# Mutating an antibody Fv against a Thermomonas DUF1799 domain-containing protein

The target, a DUF1799 domain-containing protein from Thermomonas (residues written without a prefix): MAPPDPEPEIELWPECMPSVEVFLACATQWRLDAAGNPLGMDYPALEAVMRMLGTADVRQTFADVQVMEAEVLRVFSAAGGAK

The starting Fv (heavy chain H: and light chain L:, each numbered sequentially): VH: QVQLVQSGAEVKKPGASVKVSCKASGYGSTNPSRTWVRQAPGQGLEWMGWIHTKRGKTNYAQRLQGRVTMTTDTSTSTAYMELRSLRSDDTAVYYCARLPTLRLRTGQLYFGPWGQGTLVTVSS VL: DIQMTQSPSSLSASVGDRVTITCRASQSVSFFLNWYQQKPGKAPKLLISAASTLQSGVPSRFSGSGSGTDFTLTISSLQPDDFATYYCQQLYSSSWTFGQGTKLEIK

The predicted pose of the binder on its target:
């Protein structure tokens, strides 16, 4: 008997928690397809969030957020069973 | 559900080393990243460090730098915390816990589980 | 490291009282603040995550508030099962430090 599929999740990266803060603040700023699946984060919105939060290292934070974004997209693809 | 089971209690002499294990098992166990916390008798909780298995990164509390090493064994899904040059004030219960995760459908952070704790007694 | 200062260090209260415990960070930790309850001989139990999110199975009389540097754990009507030591923990920096604890005793 196969175990039930767990809710999609990613581990937090404790060495970049200010980037995690930015990532979480963008929870409503994802581009979605017609079915509501994430396609990618709205980068103009991400820039605005970083500015409003006073992000110290914008270049590094953007890179970190992109890695987290890619992991979210990978996990949703695996949860969908298509990829 | 992930479960964390730690190795048994140990008695050590000053100057020795101890290596506590923390095995992850149960549904969804995939060698999760762990953090380690200790508590001396009658004292508060002290964060010791974390290990992130996928990124291959560690970070240790400043007070323990040079004396602590955290490792994992992916084949057994077991994390290890080694504390060297033990002193009597290292007597404590040592806990492992899973690093927090972000649950993507709810957007909520999940913080669990903790291991049962391992008493390490350092006495002459 | 970010220092976490809890107050009070201990307090006594009666069943039914409203209890408030505070936690102050030496610099902003945003909302990355957890509250734990610990009883003697047991591992800590997570009550509140992300400053205000009540964990599953935790009674609704517990609540958390705050952001930045100042955080509060509130027990709206103290019950006998609530005497324990309470800890806050910040997870904003790469070093996940705890407050020194607040021991809650029932009168």
């Amino acid at each position: 008997m196969a175990p039930p599929d767990p809710e999609p999740e990613i581990e937090l990266w404790p060495e970049c928690m200010p980037s995690v803060e930015v990532f979480l603040a963008c929870a409503t700023q994802w581009r979605l397809d017609a079915a509501g699946n994430p396609l990618g984060m709205d980068y103009p919105a991400l820039e605005a969030v970083m500015r409003m939060l006073g992000t110290a290292d914008v270049r590094q934070t953007f890179a970190d957020v992109q890695v987290m974004e890619a992991e979210v997209l990978r996990v949703f693809s695996a949860a969908g069973g298509a990829k | 559900q992930v479960q964390l089971v730690q190795s048994g209690a140990e008695v050590k002499k000053p100057g020795a080393s101890v290596k506590v294990s923390c095995k992850a098992s149960g549904y969804g166990s995939t060698n999760p990243s762990r953090t380690w916390v200790r508590q001396a008798p009658g004292q508060g909780l002290e964060w010791m460090g974390w290990i992130h298995t996928k990124r291959g990164k560690t970070n240790y509390a400043q007070r323990l730098q040079g004396r602590v090493t955290m490792t994992t064994d992916t084949s057994t899904s077991t994390a290890y915390m080694e504390l060297r040059s033990l002193r009597s004030d290292d007597t404590a219960v040592y806990y492992c816990a899973r690093l927090p995760t972000l649950r993507l459908r709810t957007g909520q952070l999940y913080f669990g589980p903790w291991g049962q704790g391992t008493l390490v007694t350092v006495s002459s | 490291d970010i220092q976490m200062t809890q107050s009070p260090s201990s307090l006594s209260a009666s069943v039914g009282d409203r209890v408030t415990i505070t936690c102050r960070a030496s610099q902003s930790v945003s909302f990355f603040l957890n509250w734990y309850q610990q009883k003697p001989g047991k591992a800590p139990k997570l009550l509140i995550s992300a400053a205000s999110t009540l964990q599953s199975g935790v009674p609704s009389r517990f609540s958390g508030s705050g952001s930045g540097t100042d955080f509060t754990l509130t027990i709206s009507s103290l019950q006998p099962d609530d005497f324990a030591t309470y800890y806050c923990q910040q997870l904003y920096s790469s070093s996940w430090t705890f407050g020194q604890g607040t021991k809650l005793e029932i009168k």

All structures and changes in binding described here are computational predictions, and none has been checked by measurement.

## 1. H:T101M, H:L104M and L:S30T

If these mutations are engineered into the starting Fv, the target is predicted to find it an essentially unchanged partner. In CDR-H3, H:M101 still lies along the target's E9–E11 strand but lacks threonine's hydrogen bond to E9. H:M104 gives up leucine's backbone hydrogen bond to P8 and settles against W30, P38 and V72. In CDR-L1, L:T30 touches E21 without serine's hydrogen bond. The new hydrophobic contacts may offset the polar losses, and the starting design remains the current lead.

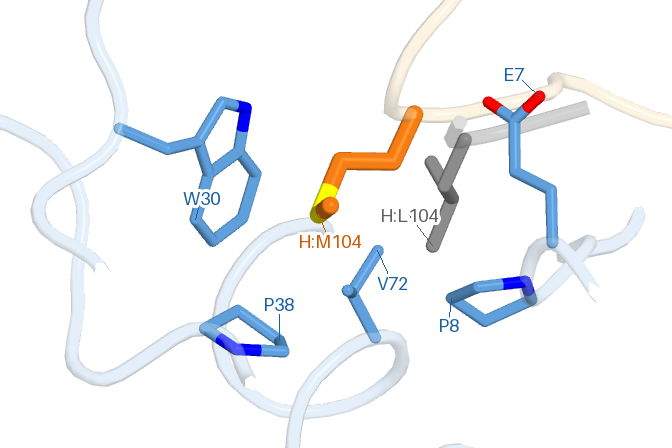
H:L104M near E7, P8, W30, P38 and V72, with the old binder overlaid on the new pose (old side chain gray, new one orange, target residues blue). Each close-up shows one of several predicted models, with close polar atoms joined by dashes; the description keeps to bonds found in a majority of the models.

## 2. H:Y27N and H:R105T

This pair is predicted to leave binding about the same. H:Y27 in CDR-H1 rests along target residues P3–P6, whereas the smaller asparagine only grazes P4. H:T105 keeps arginine's contact with P8 and also hydrogen-bonds to E7. The tyrosine's hold on the N-terminal tail seems to be worth little. Neither mutation is kept.

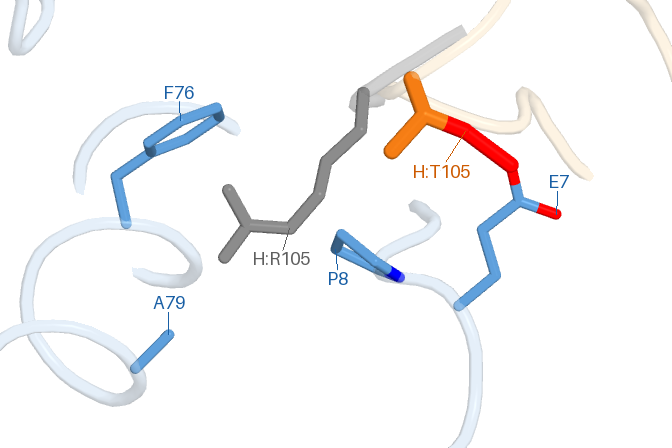
H:R105T with target residues E7, P8, F76 and A79.

## 3. H:H52Y and H:R55K

Introducing these CDR-H2 mutations raises the predicted affinity. Histidine at H:52 touches W13, while tyrosine covers both W13 and P14, and aromatic rings generally sit well against proline. H:K55 loses arginine's contact with W13 and its salt bridge to E15. Elsewhere, H:K54 no longer sits near the like-charged R74.

The broader ring contact is a plausible source of the gain, though neither mutation is tested alone. Both carry forward into the current lead.

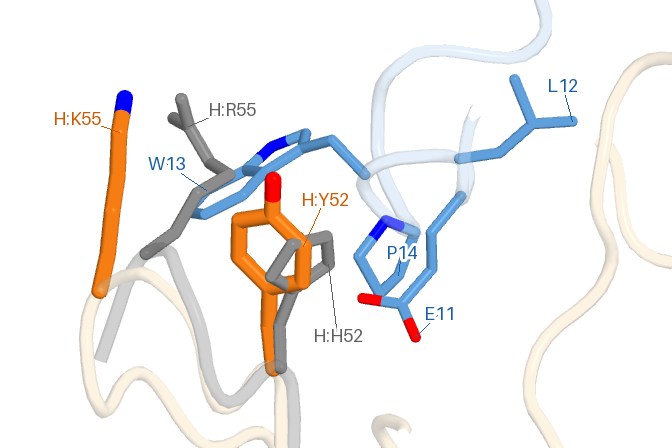
H:H52Y and H:R55K beside E11, L12, W13 and P14, with the old binder overlaid on the new pose.

## 4. H:K57Y and L:F32G

With these two engineered in, the target is expected to find the Fv a looser partner. L:F32 in CDR-L1 lies against M17, V20 and E21 on a target helix, and glycine leaves only a faint touch on M17. Neighboring L:F31 also loses L24. H:57 is marginal as either lysine or tyrosine, so stripping the helix of its cover is the likelier cause. The current lead stands.

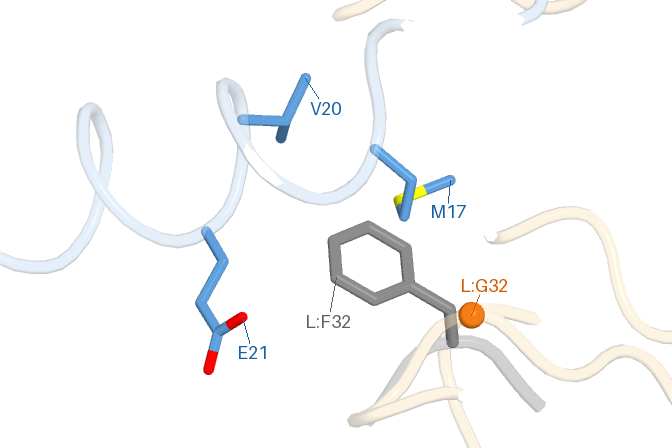
L:F32G facing M17, V20 and E21.

## 5. H:L104G and H:L109V

These CDR-H3 mutations weaken predicted binding. H:L104 makes a backbone hydrogen bond to P8 and nestles among P8, E9, I10 and E71. Glycine merely skims E7 and P8, and H:V109 adds only a contact with L12. Unlike the methionine in variant 1, glycine has no side chain to find another hydrophobic surface, and it probably makes the loop floppier too. Both mutations are dropped.

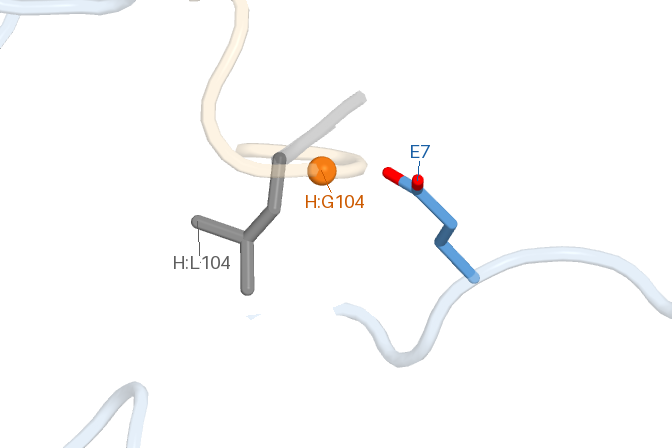
H:L104G near E7, with the old binder overlaid on the new pose.

## 6. H:S33G, L:F32K and L:L91G

Introducing this trio keeps the modelled affinity roughly where it is. H:G33 loses serine's side-chain hydrogen bond to E11 but retains the backbone one. L:K32 holds M17 while releasing V20 and E21, and L:91 is peripheral either way.

Set beside variant 4, this suggests L:32 can do without a ring if a side chain still reaches M17. New contacts from H:Y52 and H:L99 to E11 may also compensate. The current lead is retained.

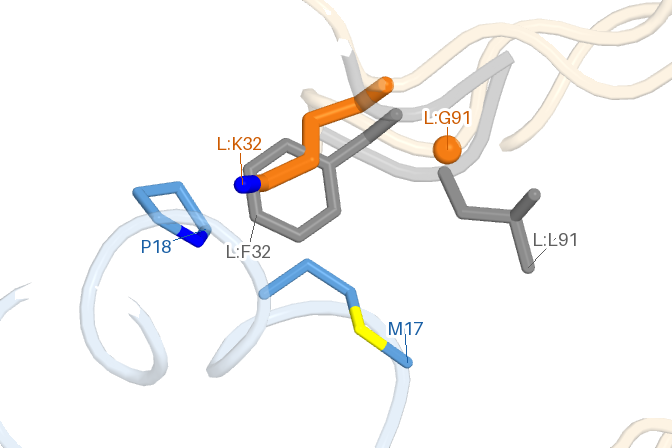
L:F32K and L:L91G near M17 and P18, with the old binder overlaid on the new pose.

## 7. H:Y27R and L:L91N

If the Fv carries these mutations, the target should find it much the same partner, according to the prediction. H:R27 loses tyrosine's contact with P6 and finds no lasting replacement. L:N91 in CDR-L3 brushes M17 just as leucine does. Both positions again look tolerant, and neither change is adopted.

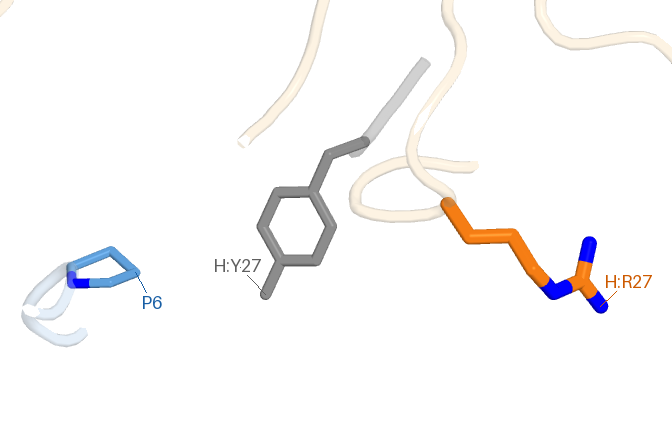
H:Y27R near target residue P6.

## 8. H:R103I, H:Y110V and L:F31K

Together these leave computed binding about unchanged. H:I103 still touches E7 but cannot form arginine's salt bridges to E7 and E9. H:R105 picks up a salt bridge to E7, which may cushion the loss. H:110 stays off the target, while L:K31 gives up phenylalanine's contacts with E21 and L24. The contacts don't fully explain why so much is tolerated. The current lead stays.

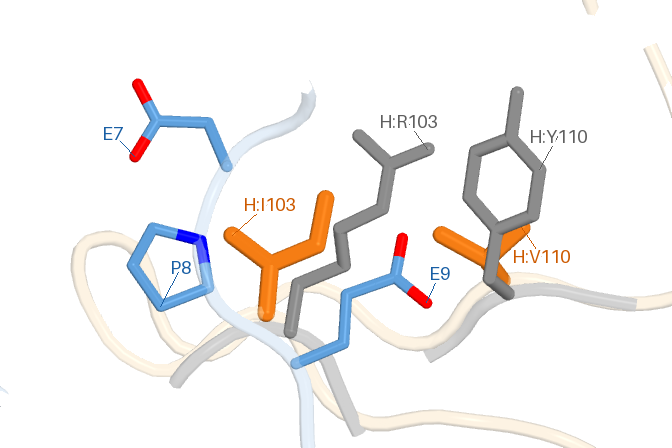
H:R103I and H:Y110V, shown with E7, P8 and E9.

## 9. H:L102A and H:T106S

Introducing these two lowers the predicted affinity. H:L102 pairs its backbone with I10 and extends its side chain to L12 and F23. Alanine keeps the pairing and the L12 contact but falls short of F23. H:S106 retains only the backbone hydrogen bond to E7, and H:L104 comes away from P8.

The side-chain bond from H:T106 also disappears in variant 8 without evident cost, so I suspect the underfilled hydrophobic site at H:102. The variant is discarded.

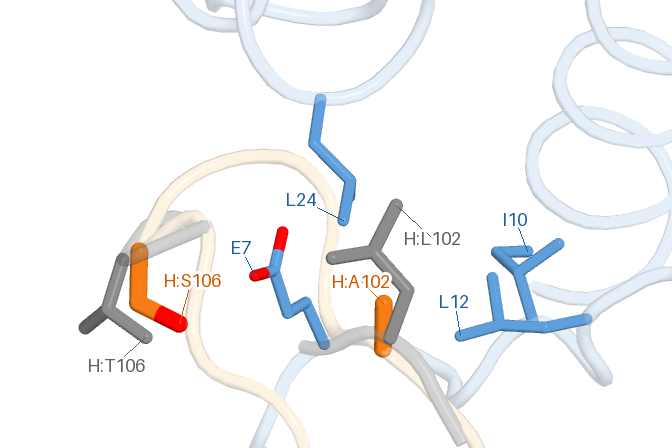
H:L102A and H:T106S with E7, I10, L12 and L24, with the old binder overlaid on the new pose.

## 10. H:L102E and H:G107K

If these go into the Fv, the target is predicted to find it a looser partner. H:E102 preserves the backbone bond to I10 but loses L12 and puts a carboxylate against F23 and L24. Shedding water from a charge is costly among nonpolar side chains, and the nearby strand is already acidic. H:K107 reaches A27, where glycine only skims L24, and may share the blame. Neither mutation is kept.

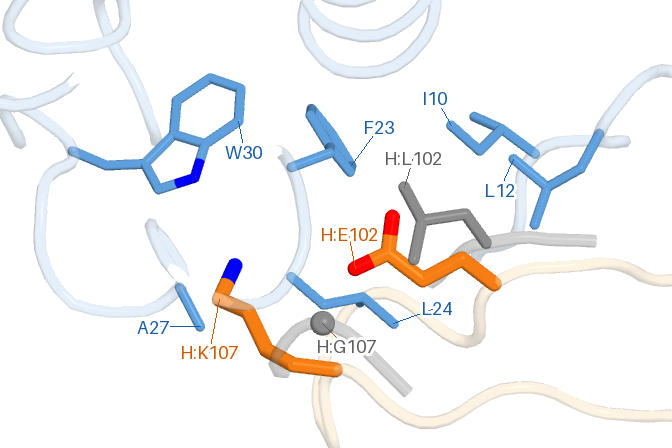
H:L102E and H:G107K among I10, L12, F23, L24, A27 and W30, with the old binder overlaid on the new pose.

## 11. H:P100Y, H:L109A and L:W96F

This combination is predicted to weaken binding. H:Y100 touches L12, P14 and M17 and hydrogen-bonds to the W13 backbone, but proline's backbone bond to L12 is gone. H:R98 and H:T101 both lose E9 as well, so the bulky ring may be prying CDR-H3 off the strand. H:A109 makes only faint contact, and L:F96 hardly reaches P14, which tryptophan covers. The current lead is unchanged.

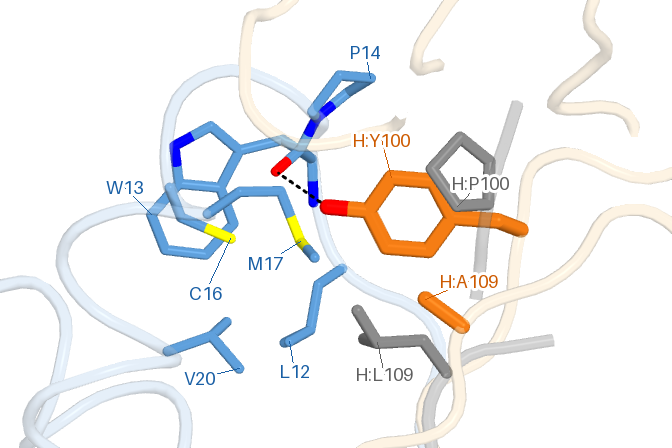
H:P100Y and H:L109A beside L12, W13, P14, C16, M17 and V20.

## 12. H:P100I and H:R103K

Introducing this pair roughly preserves the predicted affinity. H:I100 reproduces both proline's backbone bond to L12 and its contact with M17. H:K103 keeps the salt bridge to E9, though not the one to E7. Compared with variant 11, this suggests H:100 accepts a compact nonpolar substitute that leaves the backbone pairing intact. With no gain, the current lead stays.

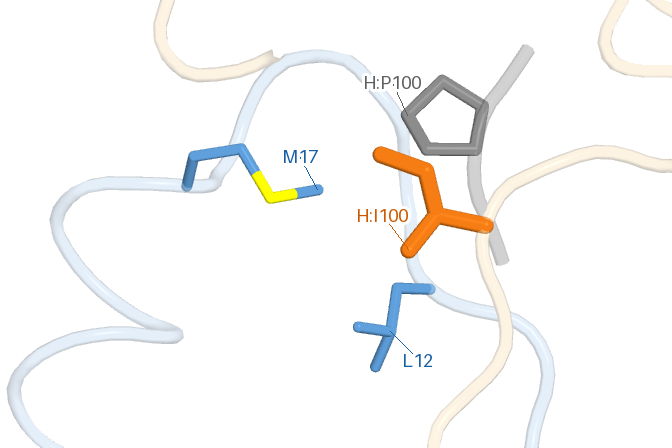
H:P100I next to L12 and M17.

## 13. H:Y52I and H:K55I

With both isoleucines engineered in, the target is expected to find the Fv an equivalent partner. H:I52 retains W13 but loses tyrosine's reach to P14. H:I55 adds a W13 contact that lysine lacks here, and L:S94 now touches P14. Nonpolar cover for this target loop can apparently be shared out in different ways. The mutations are not carried forward.

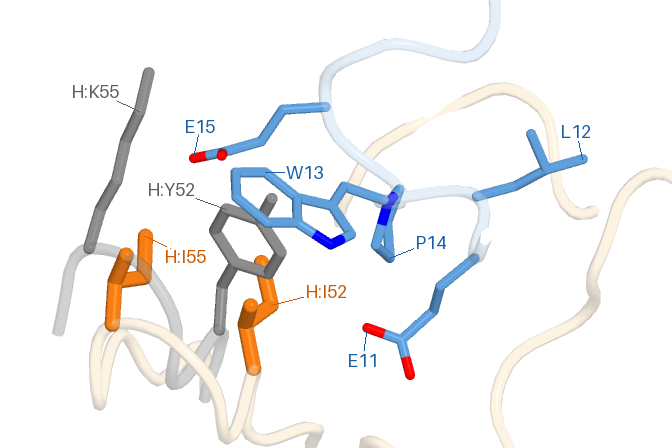
H:Y52I and H:K55I along target residues E11 to E15.

## 14. H:N31S, H:G107L and H:F111S

These mutations greatly strengthen predicted binding. H:S31 in CDR-H1 hydrogen-bonds to E11, where asparagine has no steady contact. H:L107 lightly touches F23, L24 and V72, a nonpolar patch that should suit leucine better than the lysine of variant 10. H:111 stays off the target before and after. Elsewhere, H:Y52 and H:L99 gain E11, and H:L102 gains I10.

These modest changes don't fully account for so large a gain, and a shift in the shape of CDR-H3 may contribute. No single mutation can be credited, and all three enter the current lead.

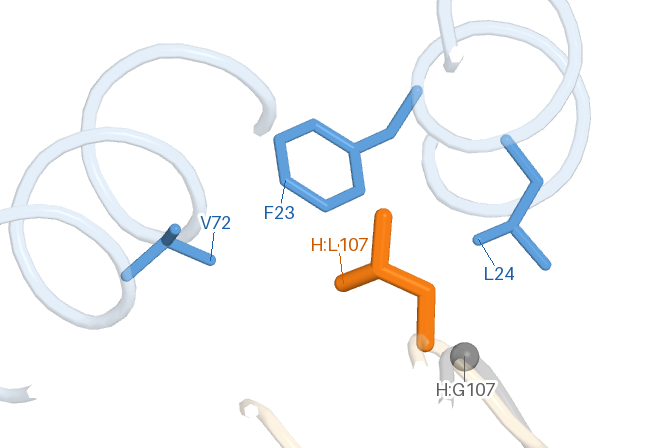
H:G107L facing F23, L24 and V72.

## 15. H:S33Y and H:L99Y

Introducing these tyrosines lowers the computed affinity. H:33 goes from grazing E11 to touching P14, and H:99 trades its E11 and P14 contacts for L12, W13 and P14. Meanwhile H:S31 and H:Y52 lose E11, and H:W50 loses E15. Two extra rings probably crowd a loop that is already well covered, displacing its existing partners. Both are dropped.

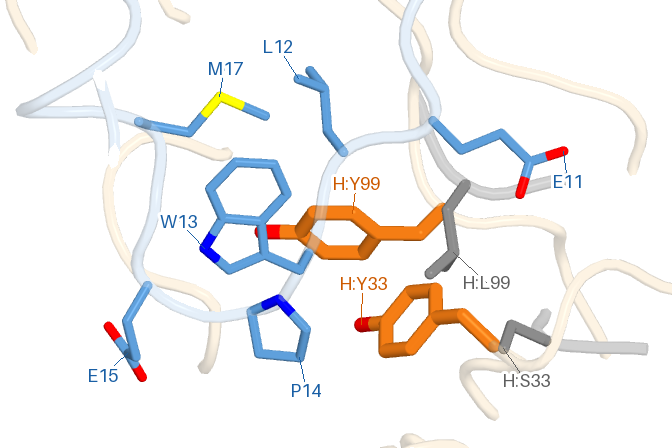
H:L99Y and H:S33Y around E11, L12, W13, P14, E15 and M17.

## 16. H:R103K and L:W96Y

If this pair is built in, the target is predicted to find the Fv about as good a partner as before. In the current lead H:R103 only touches E7, and lysine adds a salt bridge to E9. L:Y96 trades tryptophan's firm contact with P14 for light ones with P14 and M17. The effects may cancel, or both may be small, as variants 8 and 12 suggest for H:103. Neither change is kept.

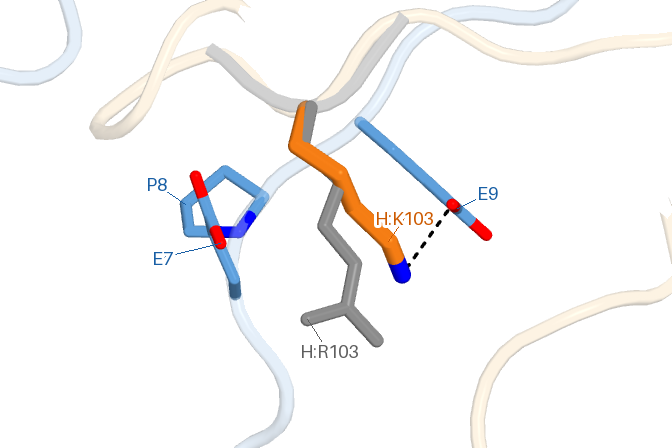
H:R103K beside E7, P8 and E9.

## 17. H:S31W, H:L104H and L:W96D

This trio weakens binding in the prediction. H:W31 lies against E9 and E11 but forfeits serine's hydrogen bond. H:H104 hydrogen-bonds to E7, abandoning leucine's backbone bond to P8 and its contacts with P8, E9, I10, E71 and V75. L:D96 loses P14 altogether. Any of these could hurt, although the H:104 change echoes variant 5, where hydrophobic contact is also lost without replacement. The variant is rejected.

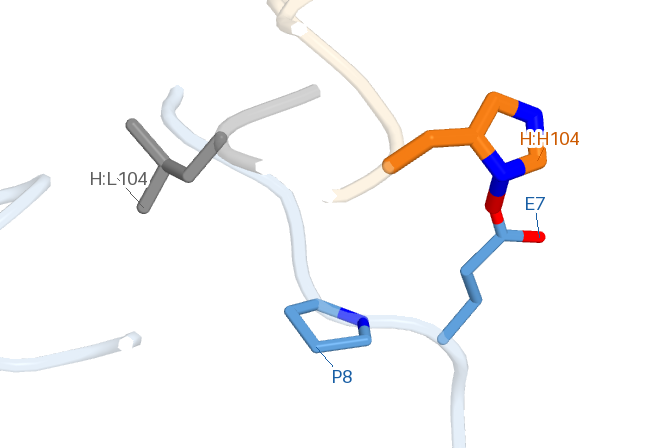
H:L104H near E7 and P8, with the old binder overlaid on the new pose.

## What this target wants from a binder

The best design overall is variant 14, which carries H:N31S, H:H52Y, H:R55K, H:G107L and H:F111S. It is predicted to bind far better than the starting Fv, with a confidently modelled interface.

Its sequence is: VH: QVQLVQSGAEVKKPGASVKVSCKASGYGSTSPSRTWVRQAPGQGLEWMGWIYTKKGKTNYAQRLQGRVTMTTDTSTSTAYMELRSLRSDDTAVYYCARLPTLRLRTLQLYSGPWGQGTLVTVSS VL: DIQMTQSPSSLSASVGDRVTITCRASQSVSFFLNWYQQKPGKAPKLLISAASTLQSGVPSRFSGSGSGTDFTLTISSLQPDDFATYYCQQLYSSSWTFGQGTKLEIK

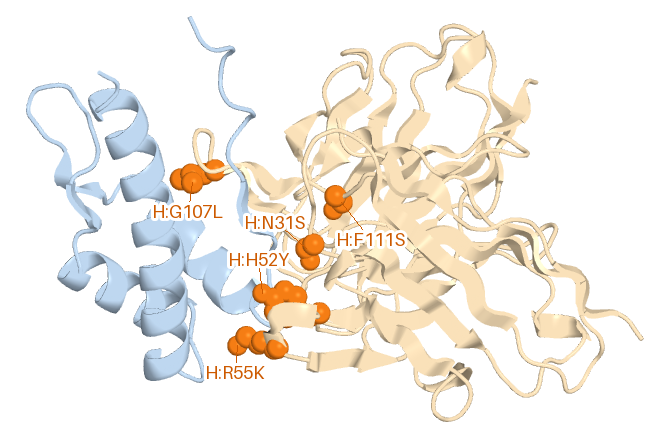
The whole final complex, with the target pale blue, the binder pale orange and the side chains that differ from the start as orange spheres.

The predictions favor a CDR-H3 that runs along the target's strand, with backbone hydrogen bonds from H:100 to L12, H:102 to I10 and H:104 to P8. That means proline or isoleucine at H:100, leucine at H:102 reaching F23, and a sizable nonpolar residue at H:104. Leucine at H:107 and a small hydrogen-bond donor at H:31, facing E11, belong to the most successful combination.

Around the strand, they favor aromatic or aliphatic cover for W13 and P14, supplied here by H:W50, H:Y52, H:L99 and L:W96. The light chain covers the helix, with L:F32 on M17 and V20, and L:S30 and L:Y92 hydrogen-bonding to E21. H:27, H:103 and L:91 look permissive, and despite the target's many glutamates, individual salt bridges appear expendable.

The changes to avoid, judging from variants that each combine mutations, are alanine or glutamate at H:102, glycine or histidine at H:104, glycine at L:32, aspartate at L:96, and bulky rings at H:31, H:33, H:99 or H:100. The predictions favor keeping the hydrophobic sites filled without disturbing the backbone pairing.